Engineer: The target is 1-(5-phosphoribosyl)-5-((5-phosphoribosylamino)methylideneamino)imidazole-4-carboxamide isomerase from Pseudomonadota, or perhaps one domain of it. Its sequence is: MSGLDHNTPRPTEIKLHQKSNELELAFDNGRSFRLPCEFLRVYSPSAEVRGHGPGQETLQVGKRGVEISGIEPVGNYAVVLQFSDGHDSGIYSWDYLYDLGNNHDALWQNYLDRLAEAGASRDPVSDNPLAPKKQGGCGSGGCGSGGCGSK
The binder, a 67-residue minibinder, starts as: MSKKERLKKYMRLMEELLKIMLKNGMKFPPMDEDEYEMLKEFSPEEKKIYLKTYREMKEEYKKKRSQ

Modelled complex:
């Protein structure tokens, strides 16, 4: 069912860079992208992340370092990406992946802005009460939230 | 995860990617610097096994593509 309109780029290469945790895609219009696994995770098109429509998205936090742990085809138009945090309900069409790549910088900045607004962090949280806290929230000194919003 | 477990994960993911590549008529990718860096951590015997498997996958992919 791929290629329903004449402007939909077709994927020609896919590669998973397991050391850098990036999914690389090339398309037949000459564009290529290396998409970080974290970026794919936080923009998962699943109902869990996207909700039931515009304005119902759930901000994804604590996803730094997430890896792709599995990938499966959906026909010839999409893939399911399975992530190391257990998330596996997103179906990524090729045109959605293209849009993510084409808009990566803006979407990533938007995500970072949303984290800062919510006082949330990309860093996974340990709730071990005996773990020493060197420069954690206190070390960030006067940030308005428990995490550093922009990193 | 041990280095052997990482190699097994890498090869399993490659098999999953091959299914996607076949369904979409994609090119079989060359080895890249991430793969070469990962292989530096393996014994010479493990490297041999990996490279043999990679070559076999590439040849099998060419056959399936050419029909």
């Amino acid at each position: 069912m791929s290629g329903l309109d004449h402007n939909t780029p077709r994927p020609t290469e896919i590669k998973l860079h397991q050391k850098s945790n990036e999914l690389e895609l090339a398309f037949d219009n000459g564009r290529s992208f290396r998409l970080p696994c974290e970026f794919l995770r936080v923009y998962s098109p699943s109902a869990e992340v996207r909700g039931h429509g515009p304005g119902q998205e759930t901000l994804q936090v604590g996803k730094r370092g997430v890896e792709i742990s599995g990938i499966e085809p959906v026909g010839n138009y999409a893939v399911v990406l399975q992530f190391s945090d257990g998330h596996d309900s997103g179906i990524y069409s090729w045109d959605y992946l293209y849009d993510l790549g084409n808009n990566h910088d803006a979407l990533w900045q938007n995500y970072l802005d949303r984290l800062a607004e919510a006082g949330a962090s990309r860093d996974p949280v340990s709730d071990n009460p005996l773990a020493p806290k060197k420069q954690g929230g206190c070390g960030s000194g006067g940030c308005g939230s428990g995490g550093c919003g922009s990193k | 995860m041990s280095k052997k477990e990482r190699l097994k994960k890498y090869m399993r993911l490659m098999e999953e990617l091959l299914k996607i590549m076949l369904k979409n008529g994609m090119k079989f990718p060359p080895m890249d610097e991430d793969e070469y860096e990962m292989l530096k951590e393996f014994s010479p015997e493990e490297k041999k096994i990996y490279l043999k498997t990679y070559r076999e996958m590439k040849e099998e992919y060419k056959k399936k593509r050419s029909q």
Where do they meet?

Analyst: On the target, mostly at strands Thr12–His17 and Ser69–Pro73, with Trp94 on a helix nearby and loop residues such as Gln18, Lys19 and Glu67 around them. The binder lays its first helix along Ser69–Pro73, runs a loop (Met26 to Asp32) past Thr12–Lys15, and brings its second helix near Lys15 and Lys19. Structures and shifts in binding alike are computer predictions; no experiment has checked them.

Engineer: The first candidate is Glu16→Gln. Glu16, on the binder's first helix, packs on the target's Ile71 and hydrogen-bonds to its backbone. Does this variant bind more tightly or more loosely than the start?

Analyst: More tightly, by prediction, so it becomes the best design so far. Gln16 keeps the Ile71 contacts, touches Gly70 and adds a hydrogen bond to the target's Glu72. A neutral side chain probably suits a spot beside that acid better than another negative charge. Elsewhere, binder Arg6 gains a salt bridge with target Glu67.

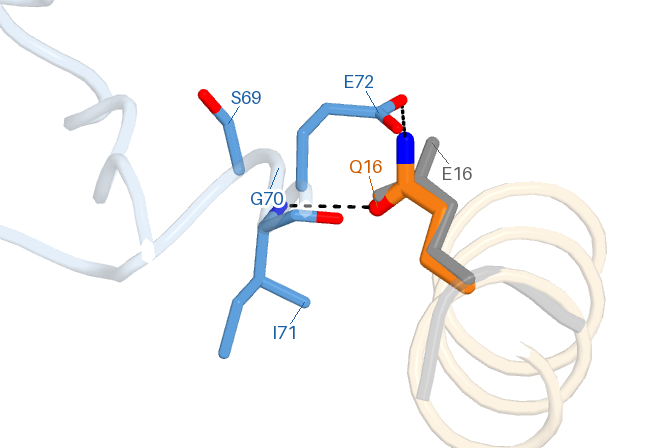
Glu16→Gln, old side chain gray and new one orange, with the target's Ser69, Gly70, Ile71 and Glu72 in blue. These views use one predicted model apiece and draw its polar contacts as dashes; the description keeps to bonds found in a majority of the models.

Engineer: Next, Gln16→Tyr, at the same position. How does it change affinity for the target?

Analyst: It probably lowers it, and by a lot; the candidate is dropped. Tyr16 still packs on Gly70 and Ile71, but both of Gln16's hydrogen bonds are gone. The likely reason is that a large aromatic ring doesn't replace that polar pairing.

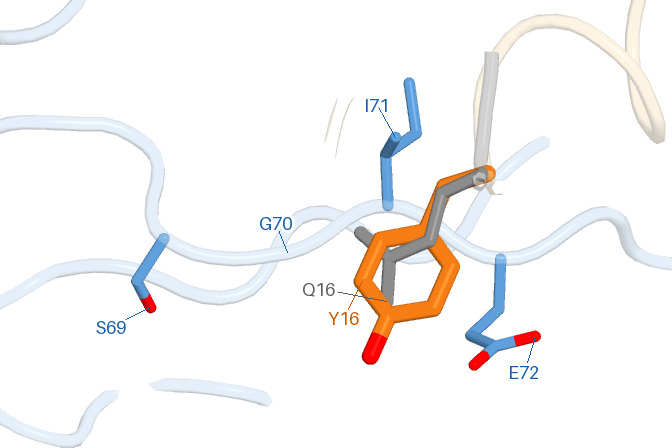
Gln16→Tyr beside the target's Ser69, Gly70, Ile71 and Glu72.

Engineer: Asn24→Ser, near the end of the first helix. Asn24 packs on the target's Asn76 and Trp94 and hydrogen-bonds to Trp94. How is binding affected?

Analyst: It isn't, really, according to the model, and the best design so far stands. Ser24 gives up Trp94 but hydrogen-bonds to the backbone of Asn76. One polar contact may simply stand in for another.

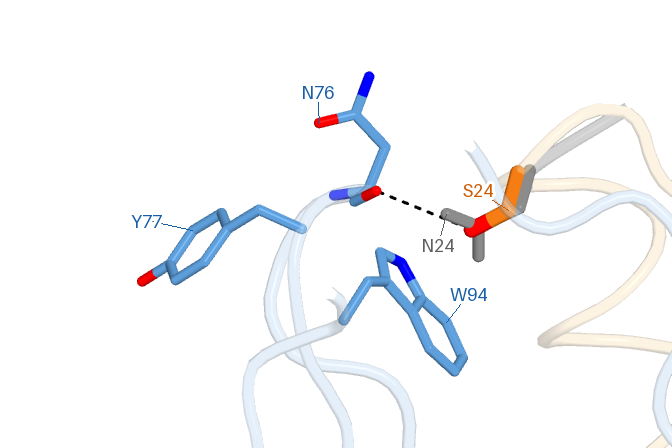
Asn24→Ser near the target's Asn76, Tyr77 and Trp94.

Engineer: A paired candidate: Asp32→Pro/Glu37→Met. In the current model, loop residue Asp32 only grazes the target's Lys15 and His17, and Glu37, on the second helix, only grazes Lys19. Is the target bound less tightly afterwards?

Analyst: Yes, far less tightly, by prediction, so neither substitution is kept. Pro32 has no steady contact, and Met37 still just grazes Lys19. Losing a negative charge near Lys15 may hurt, but such slight contacts don't explain so large a drop, and the pair can't be separated here.

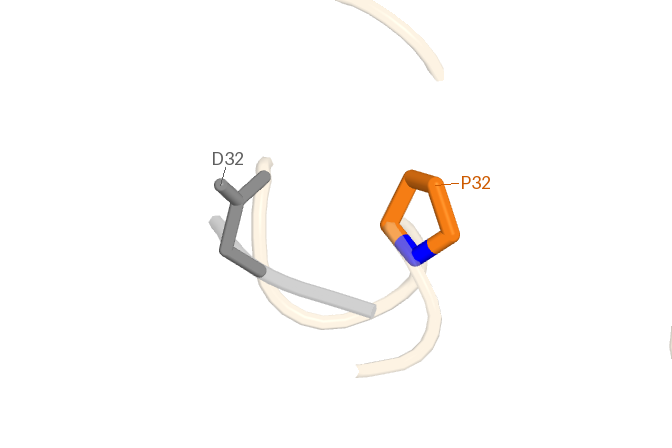
Asp32→Pro, with the old binder laid onto the new pose; no target residue is close enough to be drawn.

Engineer: Leu13→Tyr. Leu13 sits mid-helix against the target's Leu16, Gln18 and Gly70. Does the variant bind more tightly or more loosely than the best design so far?

Analyst: More loosely, the model suggests, and it is set aside. Tyr13 still packs on Leu16 and Gln18, and adds Ser69 and a hydrogen bond to the backbone of Ile68. However, binder Ile20 loses Ile14, and binder Glu41 loses its salt bridge with Lys19. The bulkier side chain may cost more around it than it gains.

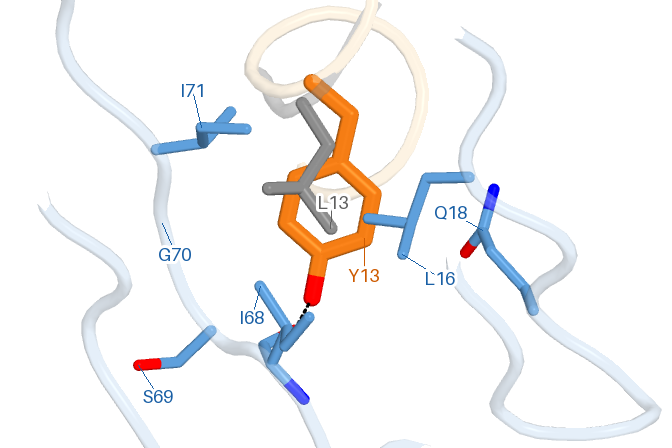
Leu13→Tyr among the target's Leu16, Gln18, Ile68, Ser69, Gly70 and Ile71.

Engineer: Lys9→Met/Glu41→Asp. Lys9, on the first helix, forms a salt bridge with the target's Glu67; Glu41, on the second, forms one with Lys19. How does the pair change affinity?

Analyst: It probably raises it, and both substitutions carry forward. Met9 packs on Ser69 instead of pairing with Glu67, while Asp41 keeps the bridge to Lys19. Arg6 still covers Glu67, which may make Lys9's charge dispensable. Which substitution helps remains unknown.

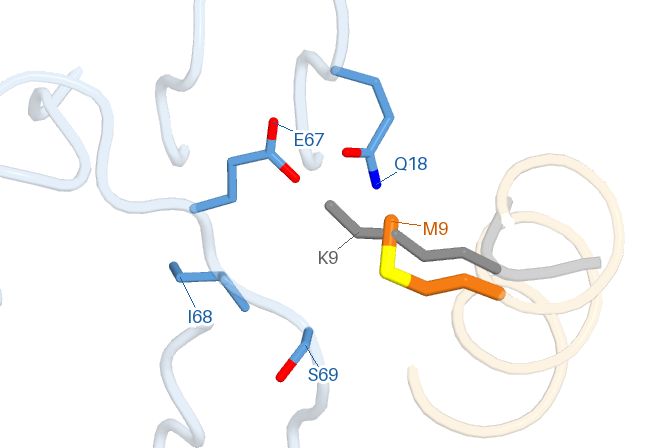
Lys9→Met near the target's Gln18, Glu67, Ile68 and Ser69.

Engineer: Back to position 13 with Leu13→Thr. Leu13 now packs on the target's Leu16, Ser69 and Gly70. How is binding affected?

Analyst: Hardly at all, as predicted, so Leu13 stays. Thr13 touches less, keeping only Leu16, but gains a hydrogen bond to Gln18. That polar contact may offset the lost packing.

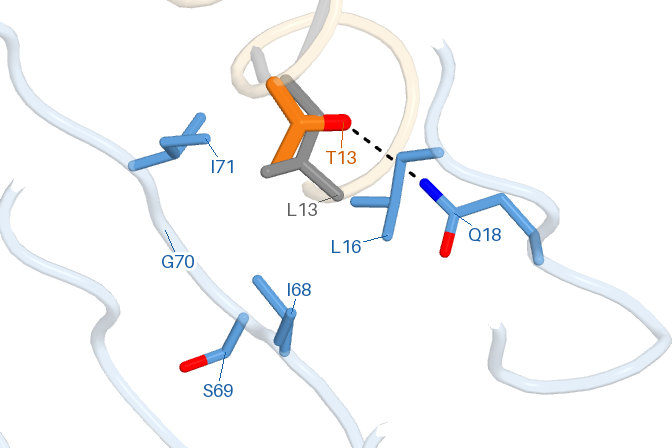
Leu13→Thr among the target's Leu16, Gln18, Ile68, Ser69, Gly70 and Ile71.

Engineer: Three aromatics together: Met26→Trp/Asp32→Tyr/Met38→Trp. Met26, in the loop, packs on the target's Pro11 through Ile14 and on Trp94. Asp32 now holds a salt bridge with Lys15, and Met38, on the second helix, skims Gln18 and Lys19. Is the target bound less tightly?

Analyst: Yes, much less tightly, by prediction; the candidate is rejected. The model doesn't settle on a trustworthy placement for this variant, so there are no new contacts to read. Three bulky rings may be too much for this surface, but no single one can be blamed.

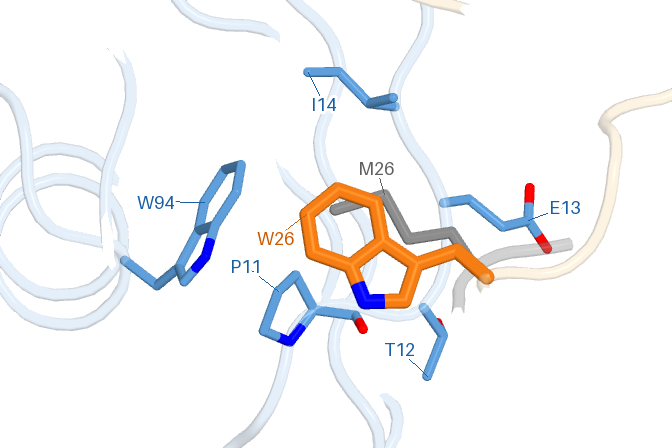
Met26→Trp, with the variant laid onto the earlier design's pose, near the target's Pro11, Thr12, Glu13, Ile14 and Trp94.

Engineer: Met26→Leu/Glu35→Tyr. Met26 has the contacts just described; Glu35, on the second helix, has a salt bridge with the target's Lys15. More tightly or more loosely than the best design so far?

Analyst: Far more loosely, the predictions say, so both old residues stay. Leu26 keeps Pro11 through Ile14 but loses Trp94. Tyr35 only brushes Leu16, and the bridge to Lys15 is gone. An uncharged ring can't replace that charge pairing, though the shorter Leu26 may contribute too.

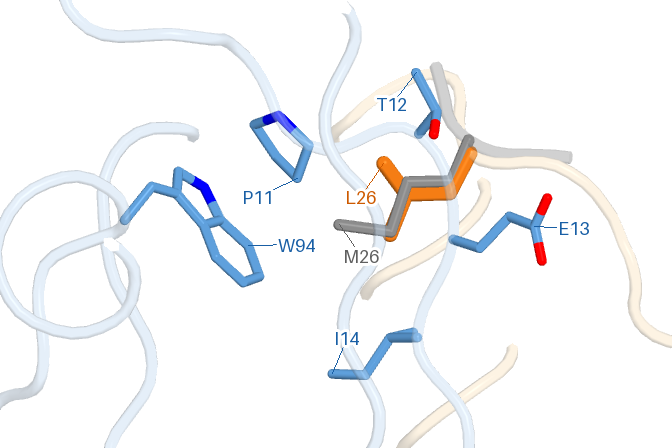
Met26→Leu near the target's Pro11, Thr12, Glu13, Ile14 and Trp94.

Engineer: Tyr10→Phe/Leu17→Ile/Lys27→Tyr. On the first helix, Tyr10 packs on the target's Gln18 and Leu17 on Ile14 and Ile71. Loop residue Lys27 packs on Glu13 and pairs backbone to backbone with Thr12. How does this change affinity?

Analyst: It probably lowers it, and none of the three is adopted. Yet Phe10 and Ile17 keep their partners, and Tyr27 keeps its backbone pairing and adds packing on Thr12. The one listed loss is binder Met21's contact with Ile14. The contacts don't really explain the result.

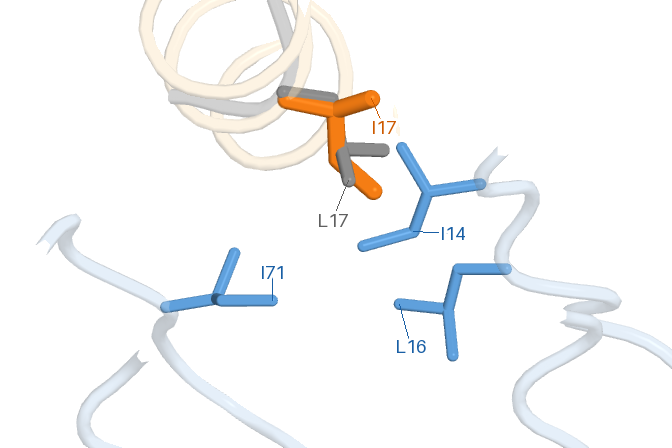
Leu17→Ile beside the target's Ile14, Leu16 and Ile71.

Engineer: Leu17→Val/Asn24→Asp. Leu17 packs on the target's Ile14 and Ile71; Asn24 packs on Asn76 and Trp94, with a hydrogen bond to Trp94. How is binding affected?

Analyst: Strongly for the worse, by prediction, so the best design so far is unchanged. Val17 and Asp24 both merely skim their old partners. The shorter Val17 probably fills the greasy patch less well, but Asp24 changes at the same time, so the blame is shared.

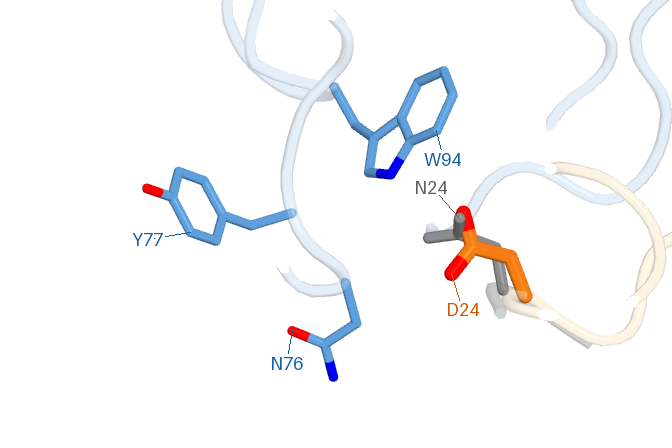
Asn24→Asp near the target's Asn76, Tyr77 and Trp94.

Engineer: Arg12→Ala/Asn24→His/Asp41→Glu. Arg12, on the first helix, hydrogen-bonds to the backbone of the target's Ser69. Asn24 is as before, and Asp41 bridges to Lys19. Is the target bound less tightly?

Analyst: No, about equally tightly, the model predicts, and nothing is carried forward. Ala12 loses its contact, His24 packs on Asn76 and Trp94 without the hydrogen bond, and Glu41 keeps the bridge. Binder Asp32 also gains a hydrogen bond to His17, so small gains and losses may cancel.

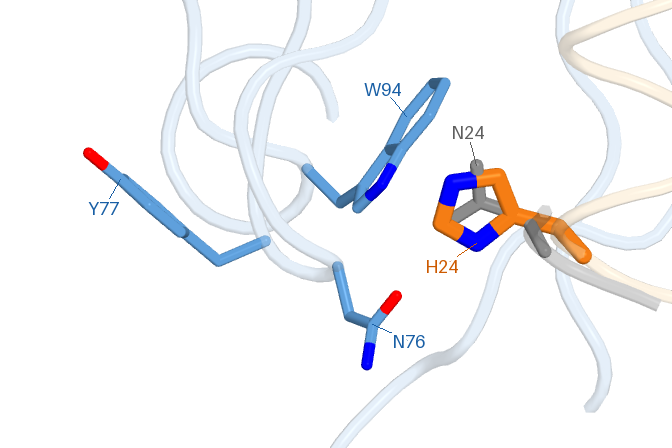
Asn24→His near the target's Asn76, Tyr77 and Trp94.

Engineer: Lys27→Thr/Glu35→Asp/Glu46→Met. Lys27 packs on the target's Glu13 and pairs by backbone with Thr12, Glu35 bridges to Lys15, and Glu46, on the third helix, has no steady contact. More tightly or more loosely?

Analyst: More tightly, by prediction, and all three become part of the best design so far. Thr27 keeps the backbone pairing and its side chain adds a hydrogen bond to the backbone of Thr12. Asp35 keeps the salt bridge, and Met46 still touches nothing. Thr27's added bond is a plausible cause, but the three aren't separated.

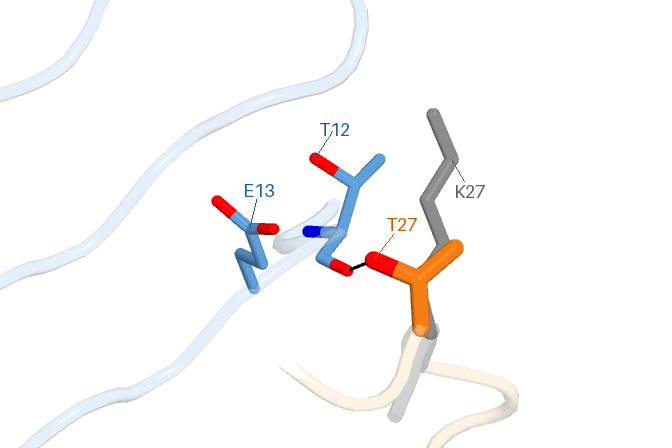
Lys27→Thr beside the target's Thr12 and Glu13.

Engineer: Lys23→Phe/Asp32→Glu. Lys23, on the first helix, packs on the target's Pro73. Asp32 bridges to Lys15 but lies near the like charge of Glu24. How does the pair change affinity?

Analyst: It probably leaves it unchanged, so the old residues remain. Phe23 still packs on Pro73. Glu32 keeps the bridge and packs on Lys15, but now sits near both Glu13 and Glu24. The preserved charge pairing may explain the level result.

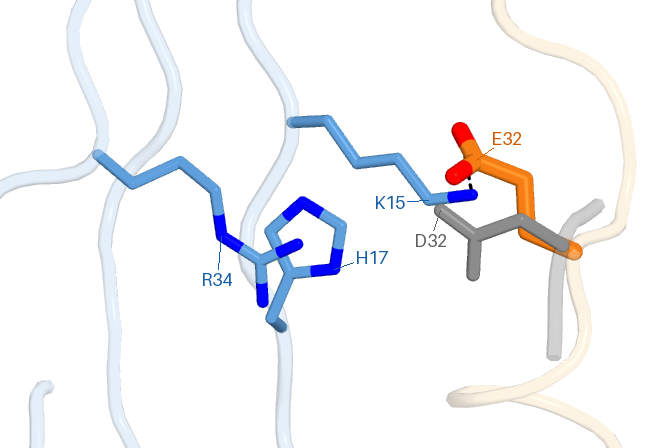
Asp32→Glu near the target's Lys15, His17 and Arg34.

Engineer: Gln16→Lys/Leu17→Tyr. Gln16 packs on the target's Ile71 and hydrogen-bonds to its backbone; Leu17 packs on Ile14 and Ile71. How is binding affected?

Analyst: Badly, according to the predictions, and the candidate is discarded. Lys16 gains a salt bridge with Glu72 but loses Ile71. Tyr17 shifts to Lys15, Leu16 and Ile71, losing Ile14, and neighbors Tyr10, Leu13 and Ile20 each lose a contact. Bulky, polar Tyr17 probably disturbs the greasy packing, though Lys16 may share the blame.

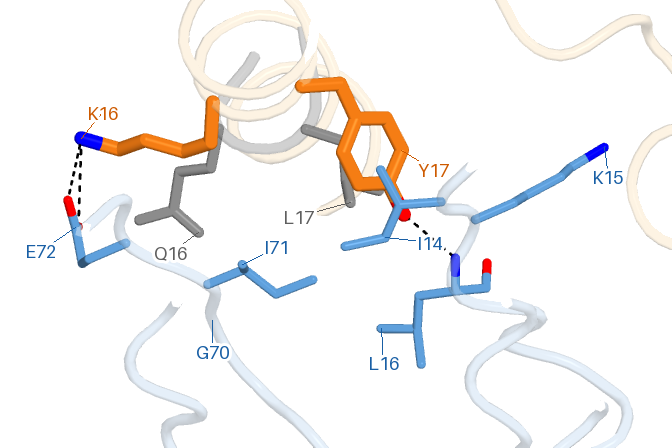
Leu17→Tyr and Gln16→Lys among the target's Ile14, Lys15, Leu16, Gly70, Ile71 and Glu72.

Engineer: Glu37→Met, alone this time. Glu37 only grazes the target's Lys19. Is the target bound less tightly?

Analyst: No, about equally tightly, by prediction, so Glu37 stays. Met37 grazes Lys19 just as lightly, which fits a position with little role in the interface.

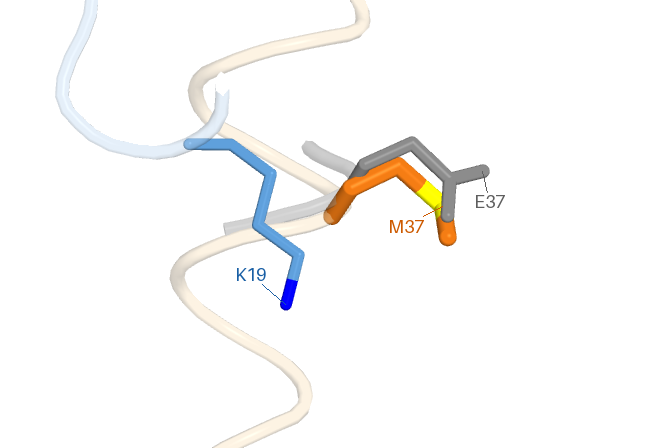
Glu37→Met near the target's Lys19.

Engineer: Which design stands at the end?

Analyst: The one carrying Lys9→Met, Glu16→Gln, Lys27→Thr, Glu35→Asp, Glu41→Asp and Glu46→Met. It is predicted to bind far more tightly than the start: MSKKERLKMYMRLMEQLLKIMLKNGMTFPPMDEDDYEMLKDFSPEMKKIYLKTYREMKEEYKKKRSQ

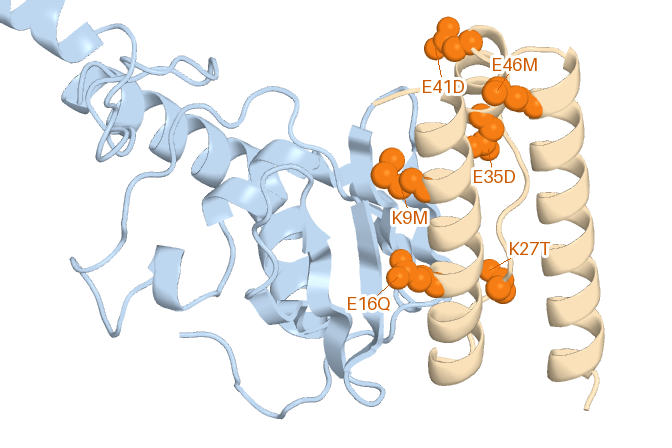
The whole final complex, target pale blue and binder pale orange, with the side chains that differ from the start as orange spheres.

Engineer: So what does this target want from a binder?

Analyst: The predictions favor a greasy ridge on the first helix, with Leu17 and Ile20 against the target's Ile14 and Ile71. Every candidate that changes Leu17 does worse, though always alongside other substitutions. Position 13 accepts Leu or Thr, but not Tyr.

At position 16, they favor neutral, polar Gln: Glu is weaker and Tyr much weaker, while Lys fails only in company with Tyr17. In the loop, Met26 looks worth keeping, since both candidates that replace it fall far, again in combinations. Thr27 comes with a gain, also unseparated.

Facing Lys15, acids at 32 and 35 look best. Asp and Glu both serve at each, while candidates with Pro or Tyr at 32, or Tyr at 35, drop sharply. Glu37→Met is neutral alone, which points toward Pro32 as the trouble in that pair.

Position 24 is more forgiving: Ser is neutral, His is neutral in combination, and Asp appears only in a poor pair. The main things to avoid are bulky aromatics at 13 and 16 and, less certainly, at 17, 26, 32 and 35, along with the loss of negative charge facing Lys15.